The surface this nanobody covers is a patch of hydrophobic helix and strand side chains, rimmed by exposed backbone and a few acidic residues. It belongs to a probable molybdenum cofactor guanylyltransferase from Prosthecobacter.

Target: MMSDTPFSALLLAGGRSVRMGQDKALLEWAGKPLWQVQLAKLRVNRPERLLIACREEQGLQSGAESGVEWLFDPPGSDCGPMGPIIEALKRVQMPLLVLAVDMPQMTSTFLNEVIHGLADTSLFFSLGQGSEPLVGVYTPSLLPLLGEAMNKQQYSLRRVIEQGRDQGLAIILPLAQVDAVLFANANTPAEWQQTGK

Starting nanobody: EVQLQASGGGFVQPGGSLRLSCAASGATSKAFFAGWFRQAPGKEREFVSAIQIRFSDTHYYADSVKGRFTISRDNSKNTVYLQMNSLRAEDTATYYCAWSRYPLRNGRYAYWGQGTQVTVSS

The predicted pose of the binder on its target:
């Protein structure tokens, strides 16, 4: 490993699938709750601090996971993952590796490759025409843009990371087509049966 | 810091071929793009070709070289290559390789290698 740049990691586990009517973080994947499967991918990469953003009523904090810091969403929050990302960045003040819970095919190996590219600038990926703000590295240099967007109630993280790229504060890298599956969401029970094991 | 060593230049007749190499060492894991620029006497340095070296292998070419030049990489050697076919007198220049964290449009923020001379003349 060529880099010893310290970083922290954040699992975004607070979303609900409207189509599934269930809490994706609690669905079973490979014999475990999905949030635990995803957290393990972050933990193996040895972040300085490991944070989980969720709603308190999900009850994830009663699980047998040690060494995590919890960021609970306020009830009725409508800012999506922007709020937890801002709070986590302010708390850790270093590069923050972010992973959404609903990408079960993401690998710790891909995330390890991401941390080899750590620098002062944020790092994100695109497939086709769209950028993915929920898998990547947020750095404190994005905090002014995130704060401005929050103050204006403009909760599109995609807009913020693209703004950051245009200002030289972020890099958005095209992904190889073969890696598109790593970013696939688990949006329906049928899709889970096709990809789950 | 990234240190770059370019090689493979030389003298060739019109229609001939050359292959340039650029080997990188140092903090290469922070760079995402590598490529080639060239500068003819009395002219500004201009973009030739670039390749994304991590997470993809997307290729970029200046219009003047499309179809004649091919960029490639060997990540196990931290090396990028420029295969130059169907060379023309207008391709005569010093060729510089560059590695950068940012896209190589104008060479800003790049690490630069020493140039290697390509001369195309009958």
């Amino acid at each position: 490993m060529m880099s010893d740049t310290p970083f922290s990691a954040l699992l975004l586990a607070g979303g609900r699938s409207v189509r599934m009517g269930q809490d994706k973080a609690l669905l079973e994947w490979a014999g475990k709750p999905l949030w635990q499967v995803q957290l393990a991918k972050l933990r193996v990469n040895r972040p300085e601090r490991l944070l989980i953003a969720c709603r308190e009523e999900q009850g994830l904090q009663s699980g047998a996971e040690s060494g995590v810091e919890w960021l609970f969403d306020p009830p009725g929050s409508d800012c999506g993952p922007m709020g937890p990302i801002i709070e986590a960045l302010k708390r850790v003040q270093m590069p923050l590796l972010v992973l959404a819970v609903d990408m079960p095919q993401m690998t710790s190996t891909f995330l390890n490759e991401v941390i080899h590219g750590l620098a002062d600038t944020s790092l994100f990926f695109s497939l086709g025409q769209g950028s993915e703000p929920l898998v990547g590295v947020y750095t404190p240099s994005l905090l002014p843009l995130l704060g401005e967007a929050m103050n204006k109630q403009q909760y599109s993280l995609r807009r913020v990371i693209e703004q950051g790229r245009d200002q030289g504060l972020a890099i958005i890298l095209p992904l190889a087509q073969v890696d598109a599956v790593l970013f696939a969401n688990a949006n329906t029970p049928a899709e889970w049966q096709q990809t789950g094991k | 810091e990234v240190q770059l060593q370019a090689s493979g230049g030389g003298f060739v007749q019109p229609g001939g071929s050359l292959r340039l190499s650029c080997a990188a060492s140092g903090a290469t894991s922070k760079a995402f793009f590598a490529g080639w620029f060239r500068q003819a006497p009395g002219k500004e340095r201009e973009f030739v070709s670039a390749i994304q070296i991590r997470f993809s292998d997307t290729h970029y070419y200046a219009d003047s070289v499309k179809g004649r030049f091919t960029i490639s990489r060997d990540n196990s050697k931290n090396t990028v290559y420029l295969q130059m076919n169907s060379l023309r007198a207008e391709d005569t220049a010093t060729y510089y390789c560059a590695w950068s964290r940012y896209p190589l449009r104008n060479g800003r923020y790049a690490y630069w290698g020493q140039g290697t001379q390509v001369t195309v003349s009958s």

Structures and outcomes are computed, not measured: each verdict reflects how a structure prediction model scores that variant's interface. Numbering is sequential along each chain, not by an antibody scheme. The reference is the best design so far, initially the starting nanobody.

## Trial 1

Problem: Binder Phe55, in CDR2, nestles among target Phe110, Glu113, Val114, Phe125 and Leu173, and shares a backbone hydrogen bond with Ala176. What does F55L do?

Solution: It is far inferior by the score. The nanobody docks differently, with Leu55 against target Pro174. Leucine probably cannot fill the space the flat ring occupied.

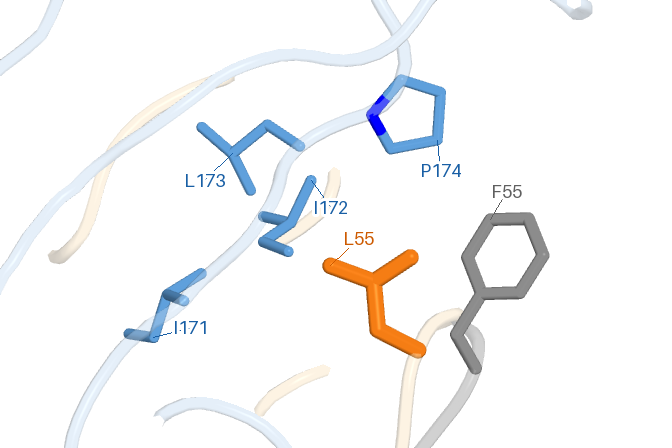
F55L in the new pose near target Leu173 and Pro174, with the old side chain gray, the new orange and target residues blue. Only one of the repeated predictions is pictured each time, with dashes for its possible hydrogen bonds; the text counts only contacts that most of the models share.

## Trial 2

Problem: Binder Gly26 has no steady contact, Lys30 grazes target Leu118, Phe55 fills the hydrophobic patch, and Ser56 skims target Pro174 to Ala176. How does G26P/K30L/F55Y/S56N fare?

Solution: By the score it is far inferior. No reliable pose emerges, and the mutations' effects cannot be separated here.

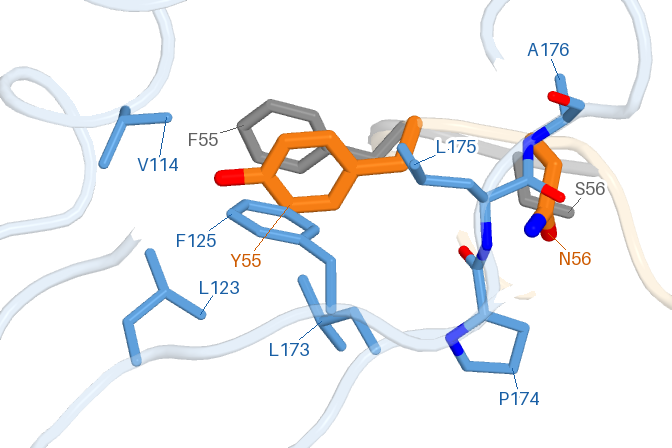
F55Y/S56N on the reference pose, near target Phe125 and Pro174.

## Trial 3

Problem: Binder Ser56 only brushes target Pro174, Leu175 and Ala176. What follows from S56Y?

Solution: The variant scores as far inferior and cannot be placed confidently. A large ring may lack room beside this stretch of the target.

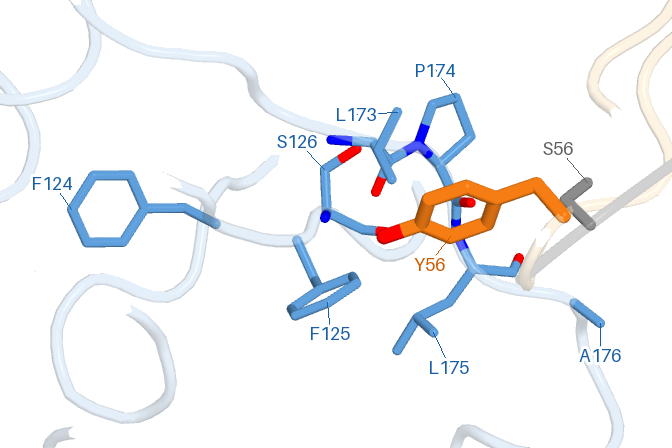
S56Y on the reference pose, near target Pro174 to Ala176.

## Trial 4

Problem: In CDR3, binder Arg101 hydrogen-bonds to target Thr121 and the Gly117 backbone while resting on Ala119. What does R101I change?

Solution: The score rates it far inferior, and its docking is uncertain. Isoleucine's short, nonpolar side chain cannot make those bonds, a likely cause.

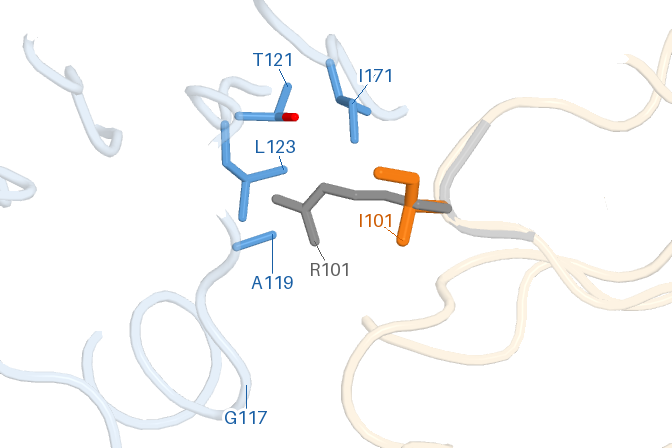
R101I near target Gly117, Ala119 and Thr121.

## Trial 5

Problem: Binder Phe55 lies against target Phe110, Val114 and Phe125, among others. What happens when F55Y alone adds a hydroxyl?

Solution: The result is far inferior by the score, with no dependable pose. Burying a polar group here is probably costly, and this mutation could alone account for trial 2.

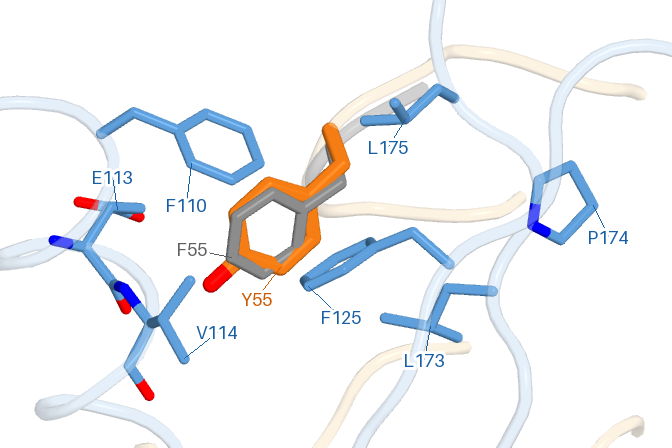
F55Y on the reference pose, near target Phe110, Val114 and Phe125.

## Trial 6

Problem: Binder Tyr102, in CDR3, leans on target Ile171 and hydrogen-bonds to the Gly168 backbone. How does Y102L compare?

Solution: It is inferior by the score. Leu102 still meets target Ile171 but makes no hydrogen bond. Losing ring and hydroxyl together may loosen the fit.

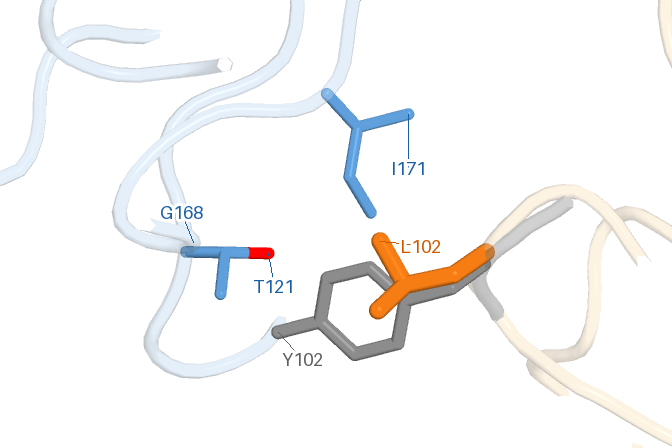
Y102L near target Gly168 and Ile171.

## Trial 7

Problem: Binder Phe33 and Phe55 touch target Leu173, Ser56 grazes target Pro174, and Arg101 bonds to target Thr121. What comes of F33I/F55R/S56A/R101T?

Solution: This combination scores as far inferior, without a trustworthy pose. Putting charge in the hydrophobic patch and removing Arg101 are both plausible causes.

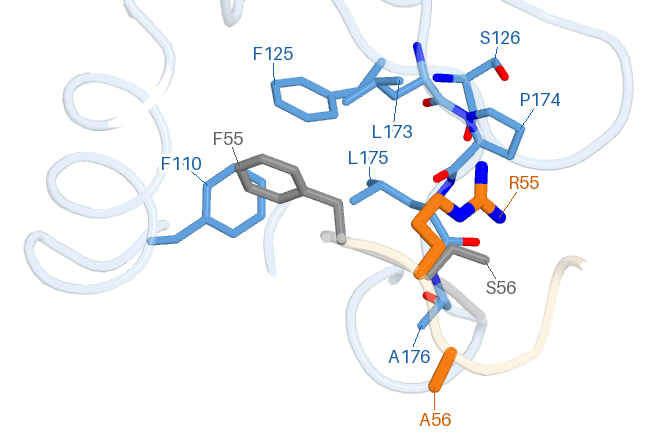
F55R/S56A on the reference pose, near target Phe125 and Pro174.

## Trial 8

Problem: Binder Phe32 covers target Leu123, Ile171 and Leu173, and Arg54 forms a salt bridge with target Glu113. Binder Gly26 and Ser56 make little or no contact. What about G26A/F32K/R54S/S56F?

Solution: By the score, it is far inferior. Its placement is unresolved; lost hydrophobic cover and a lost charge pair may both contribute.

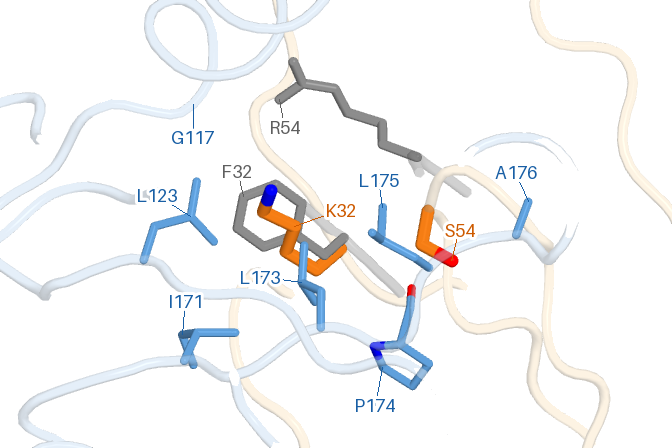
F32K/R54S on the reference pose, near target Leu123, Ile171 and Leu173.

## Trial 9

Problem: Binder Phe32 and Phe55 both contact target Leu173, while Gln52 bonds to the backbone of target Pro174, which binder Ser56 skims. How does F32G/Q52S/F55D/S56M perform?

Solution: The score judges it far inferior, and no convincing pose appears. Removing both rings probably strips the interface's core, though no mutation is isolated.

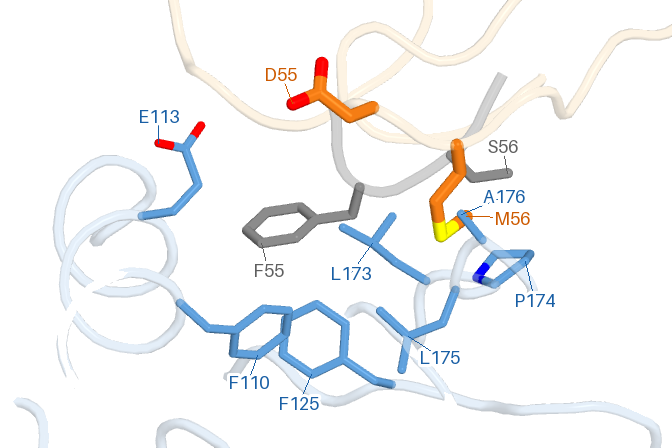
F55D/S56M on the reference pose, near target Phe125 and Leu173.

## Trial 10

Problem: Binder Ser56 sits lightly against target Pro174 to Ala176. What does S56R bring?

Solution: It proves far inferior by the score. Arg56 reaches target Phe110 and forms salt bridges with Glu113 and Asp179, but the pose shifts. Although binder Lys30 gains a salt bridge to target Asp120, Arg54 loses its bonds to target Glu113, and Gln52 its bond to target Pro174. The new pairs apparently cannot repay the disruption.

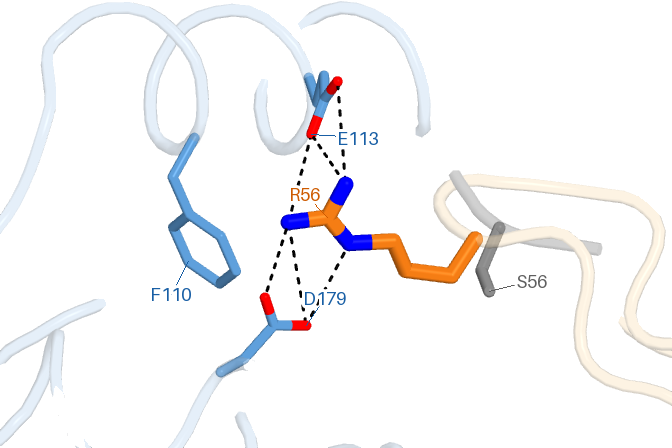
S56R in the new pose, near target Phe110, Glu113 and Asp179.

## Trial 11

Problem: Binder Ala31 has no steady contact, and Phe33 rests on target Leu173. Binder Gln52 bonds to the backbone of target Pro174, which binder Thr58 grazes. What does A31L/F33Y/Q52L/T58D do?

Solution: It is superior by the score and becomes the reference. Tyr33 stays on target Leu173, Leu52 and Asp58 press against target Pro174, and binder Ser56 now bonds to that proline's backbone. A snugger fit around the proline may help, but no single mutation can be credited.

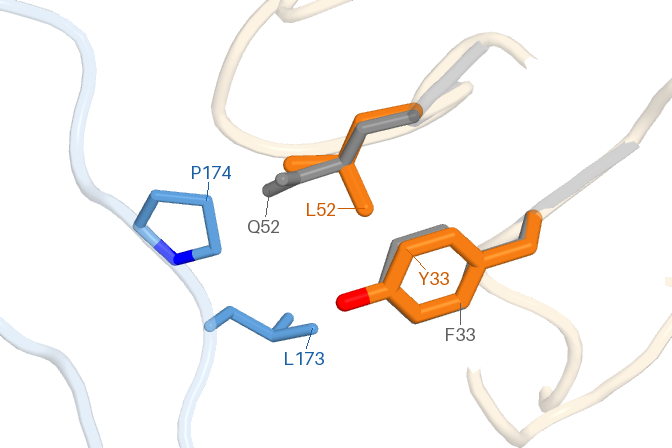
Q52L/F33Y near target Leu173 and Pro174.

## Trial 12

Problem: Binder Tyr102 still touches target Ile171 and bonds to the Gly168 backbone. What is the effect of Y102F?

Solution: The variant is far inferior by the score, with no reliable pose. The hydroxyl seems to matter in this particular sequence background.

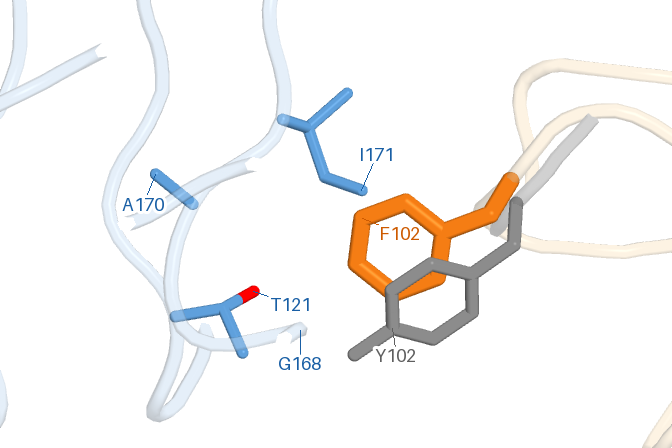
Y102F on the reference pose, near target Gly168 and Ile171.

## Trial 13

Problem: Binder Phe32 covers the target's hydrophobic strands, Arg54 pairs with target Glu113, and Ser56 and Asp58 engage target Pro174. How does F32M/R54H/S56T/D58F fare?

Solution: It scores as far inferior, and its docking is unsettled. Several contacts are disturbed together, leaving the cause open.

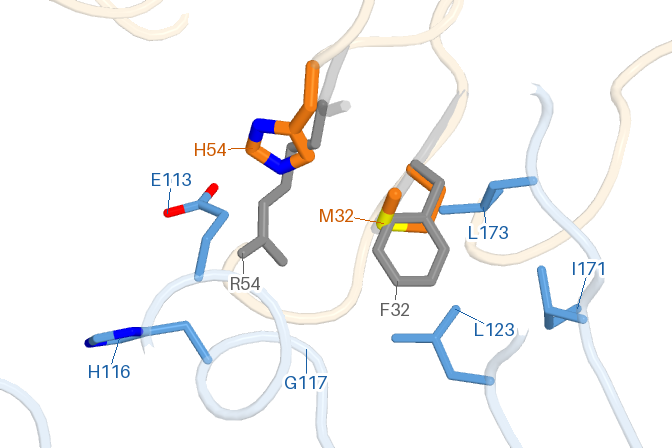
F32M/R54H on the reference pose, near target Glu113, Leu123 and Ile171.

## Trial 14

Problem: Binder Pro103, in CDR3, makes no lasting target contact. What follows from P103D?

Solution: Superior by the score, this becomes the reference. Asp103 has no steady contact either, but binder Arg108 gains a hydrogen bond to the target's Asp166 backbone. Replacing rigid proline may let the loop settle differently.

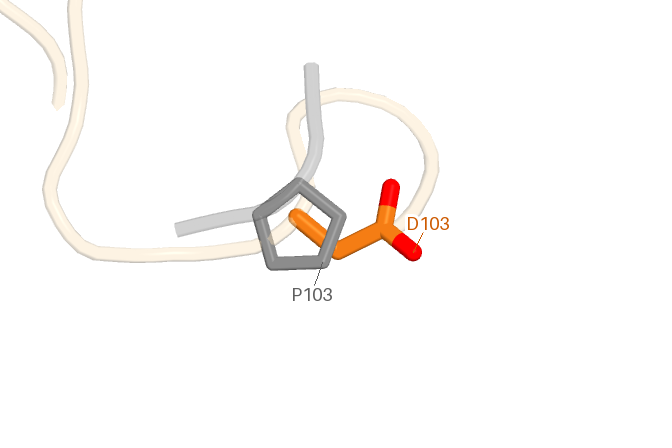
P103D, with no target residue close enough to draw.

## Trial 15

Problem: Binder Leu52 rests on target Pro174, and Tyr102 on target Gly168 and Ile171. Binder Leu31 and Asp103 lack steady contacts. What comes of L31A/L52S/Y102L/D103N?

Solution: The score places it as far inferior, with no credible pose. Y102L was unfavorable alone earlier and may contribute, as may shrinking Leu52.

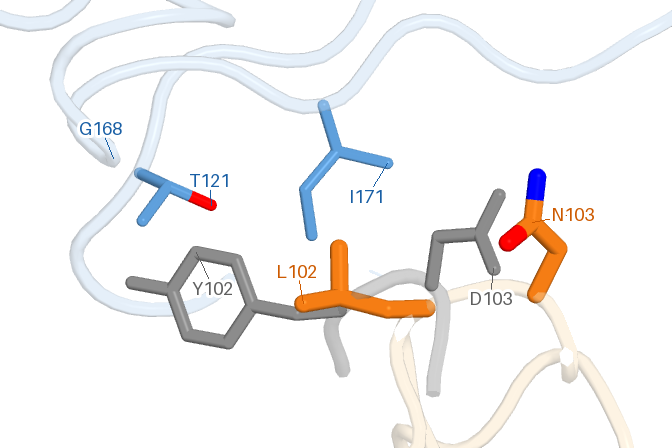
Y102L/D103N near target Gly168 and Ile171.

## Trial 16

Problem: Binder Tyr102, now beside Asp103, lies against target Gly168 and Ile171 and bonds to the glycine's backbone. What does Y102F do here?

Solution: It is about level by the score, so the reference stays. Phe102 contacts target Thr121, Gly168 and Ile171, and binder Lys30 gains a hydrogen bond to target Thr5. Only P103D separates this from trial 12, suggesting that the altered loop makes the hydroxyl dispensable.

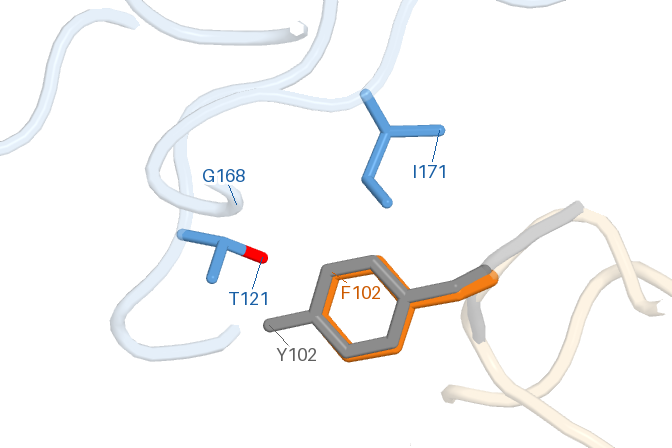
Y102F near target Thr121, Gly168 and Ile171.

## Trial 17

Problem: Binder Lys30 and Asp58 touch target Leu118 and Pro174 respectively, while binder Tyr102 and Arg108 bond to the target backbone at Gly168 and Asp166. How does K30W/D58F/Y102V/R108M compare?

Solution: By the score it is inferior. Phe58 keeps target Pro174, but Trp30 and Val102 only graze the surface, and Met108 has no steady contact. Binder Phe55 loses its backbone bond, and Ser56 trades target Pro174 for Ala176 and Asp179. A looser CDR3 may be partly responsible.

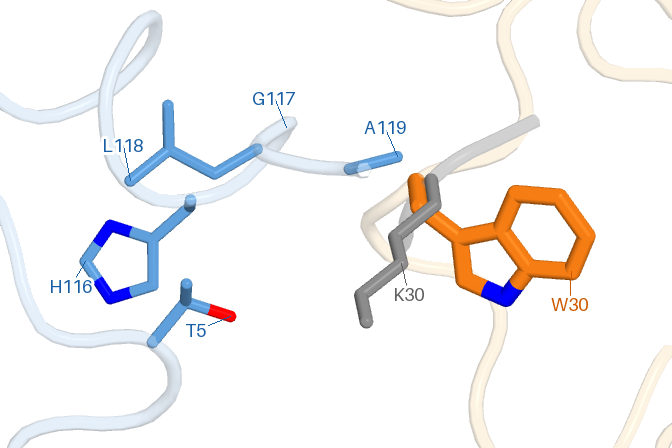
K30W near target His116, Gly117 and Leu118.

## Trial 18

Problem: Binder Ile53, in CDR2, has no steady target contact. What does I53T change?

Solution: The score rates it superior, making it the reference. Thr53 likewise makes no lasting contact, while binder Lys30 now meets target Gly117. These contacts do not clearly explain the gain.

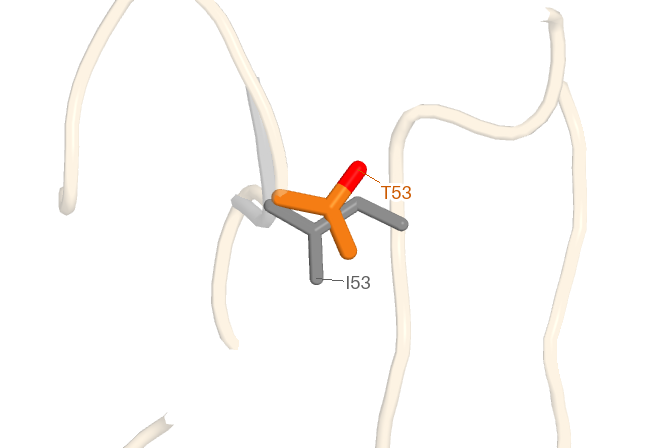
I53T, with no target residue close enough to draw.

## What the predictions favor

The best design carries A31L/F33Y/Q52L/I53T/T58D/P103D. It is far superior to the start by the score, with a confidently predicted interface.

Final nanobody: EVQLQASGGGFVQPGGSLRLSCAASGATSKLFYAGWFRQAPGKEREFVSAILTRFSDDHYYADSVKGRFTISRDNSKNTVYLQMNSLRAEDTATYYCAWSRYDLRNGRYAYWGQGTQVTVSS

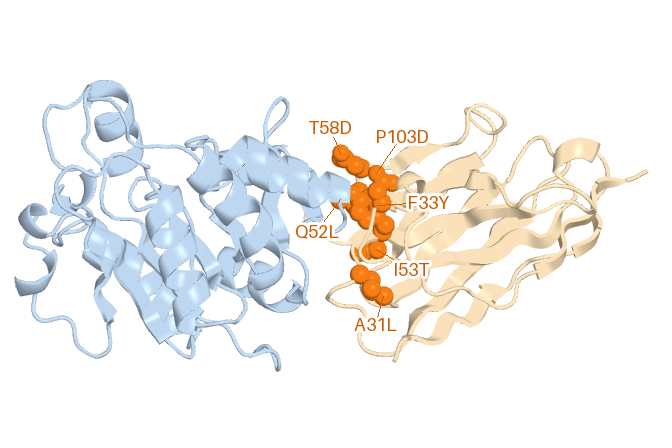
The final complex, target pale blue and binder pale orange, with side chains that differ from the start as orange spheres.

The predictions favor an aromatic core: phenylalanine at binder position 55 against target Phe110, Val114 and Phe125, with binder Phe32 and Tyr33 over target Leu173. Binder Leu52, a small Ser56 and Asp58 surround target Pro174. At the rim, binder Arg54 pairs with target Glu113, while binder Ser29, Arg101, Tyr102 and Arg108 hydrogen-bond to target backbone. Of these positions, only 55, 56, 101 and 102 were changed singly, so the evidence is firmest there. Away from direct contact, binder Thr53 and Asp103 are also favored.

For predicted binding, avoid a smaller or more polar side chain at 55, bulk at 56, a short nonpolar residue at 101 and an aliphatic one at 102. Tyrosine is the safer ring there, since phenylalanine is tolerated only in the design carrying Asp103.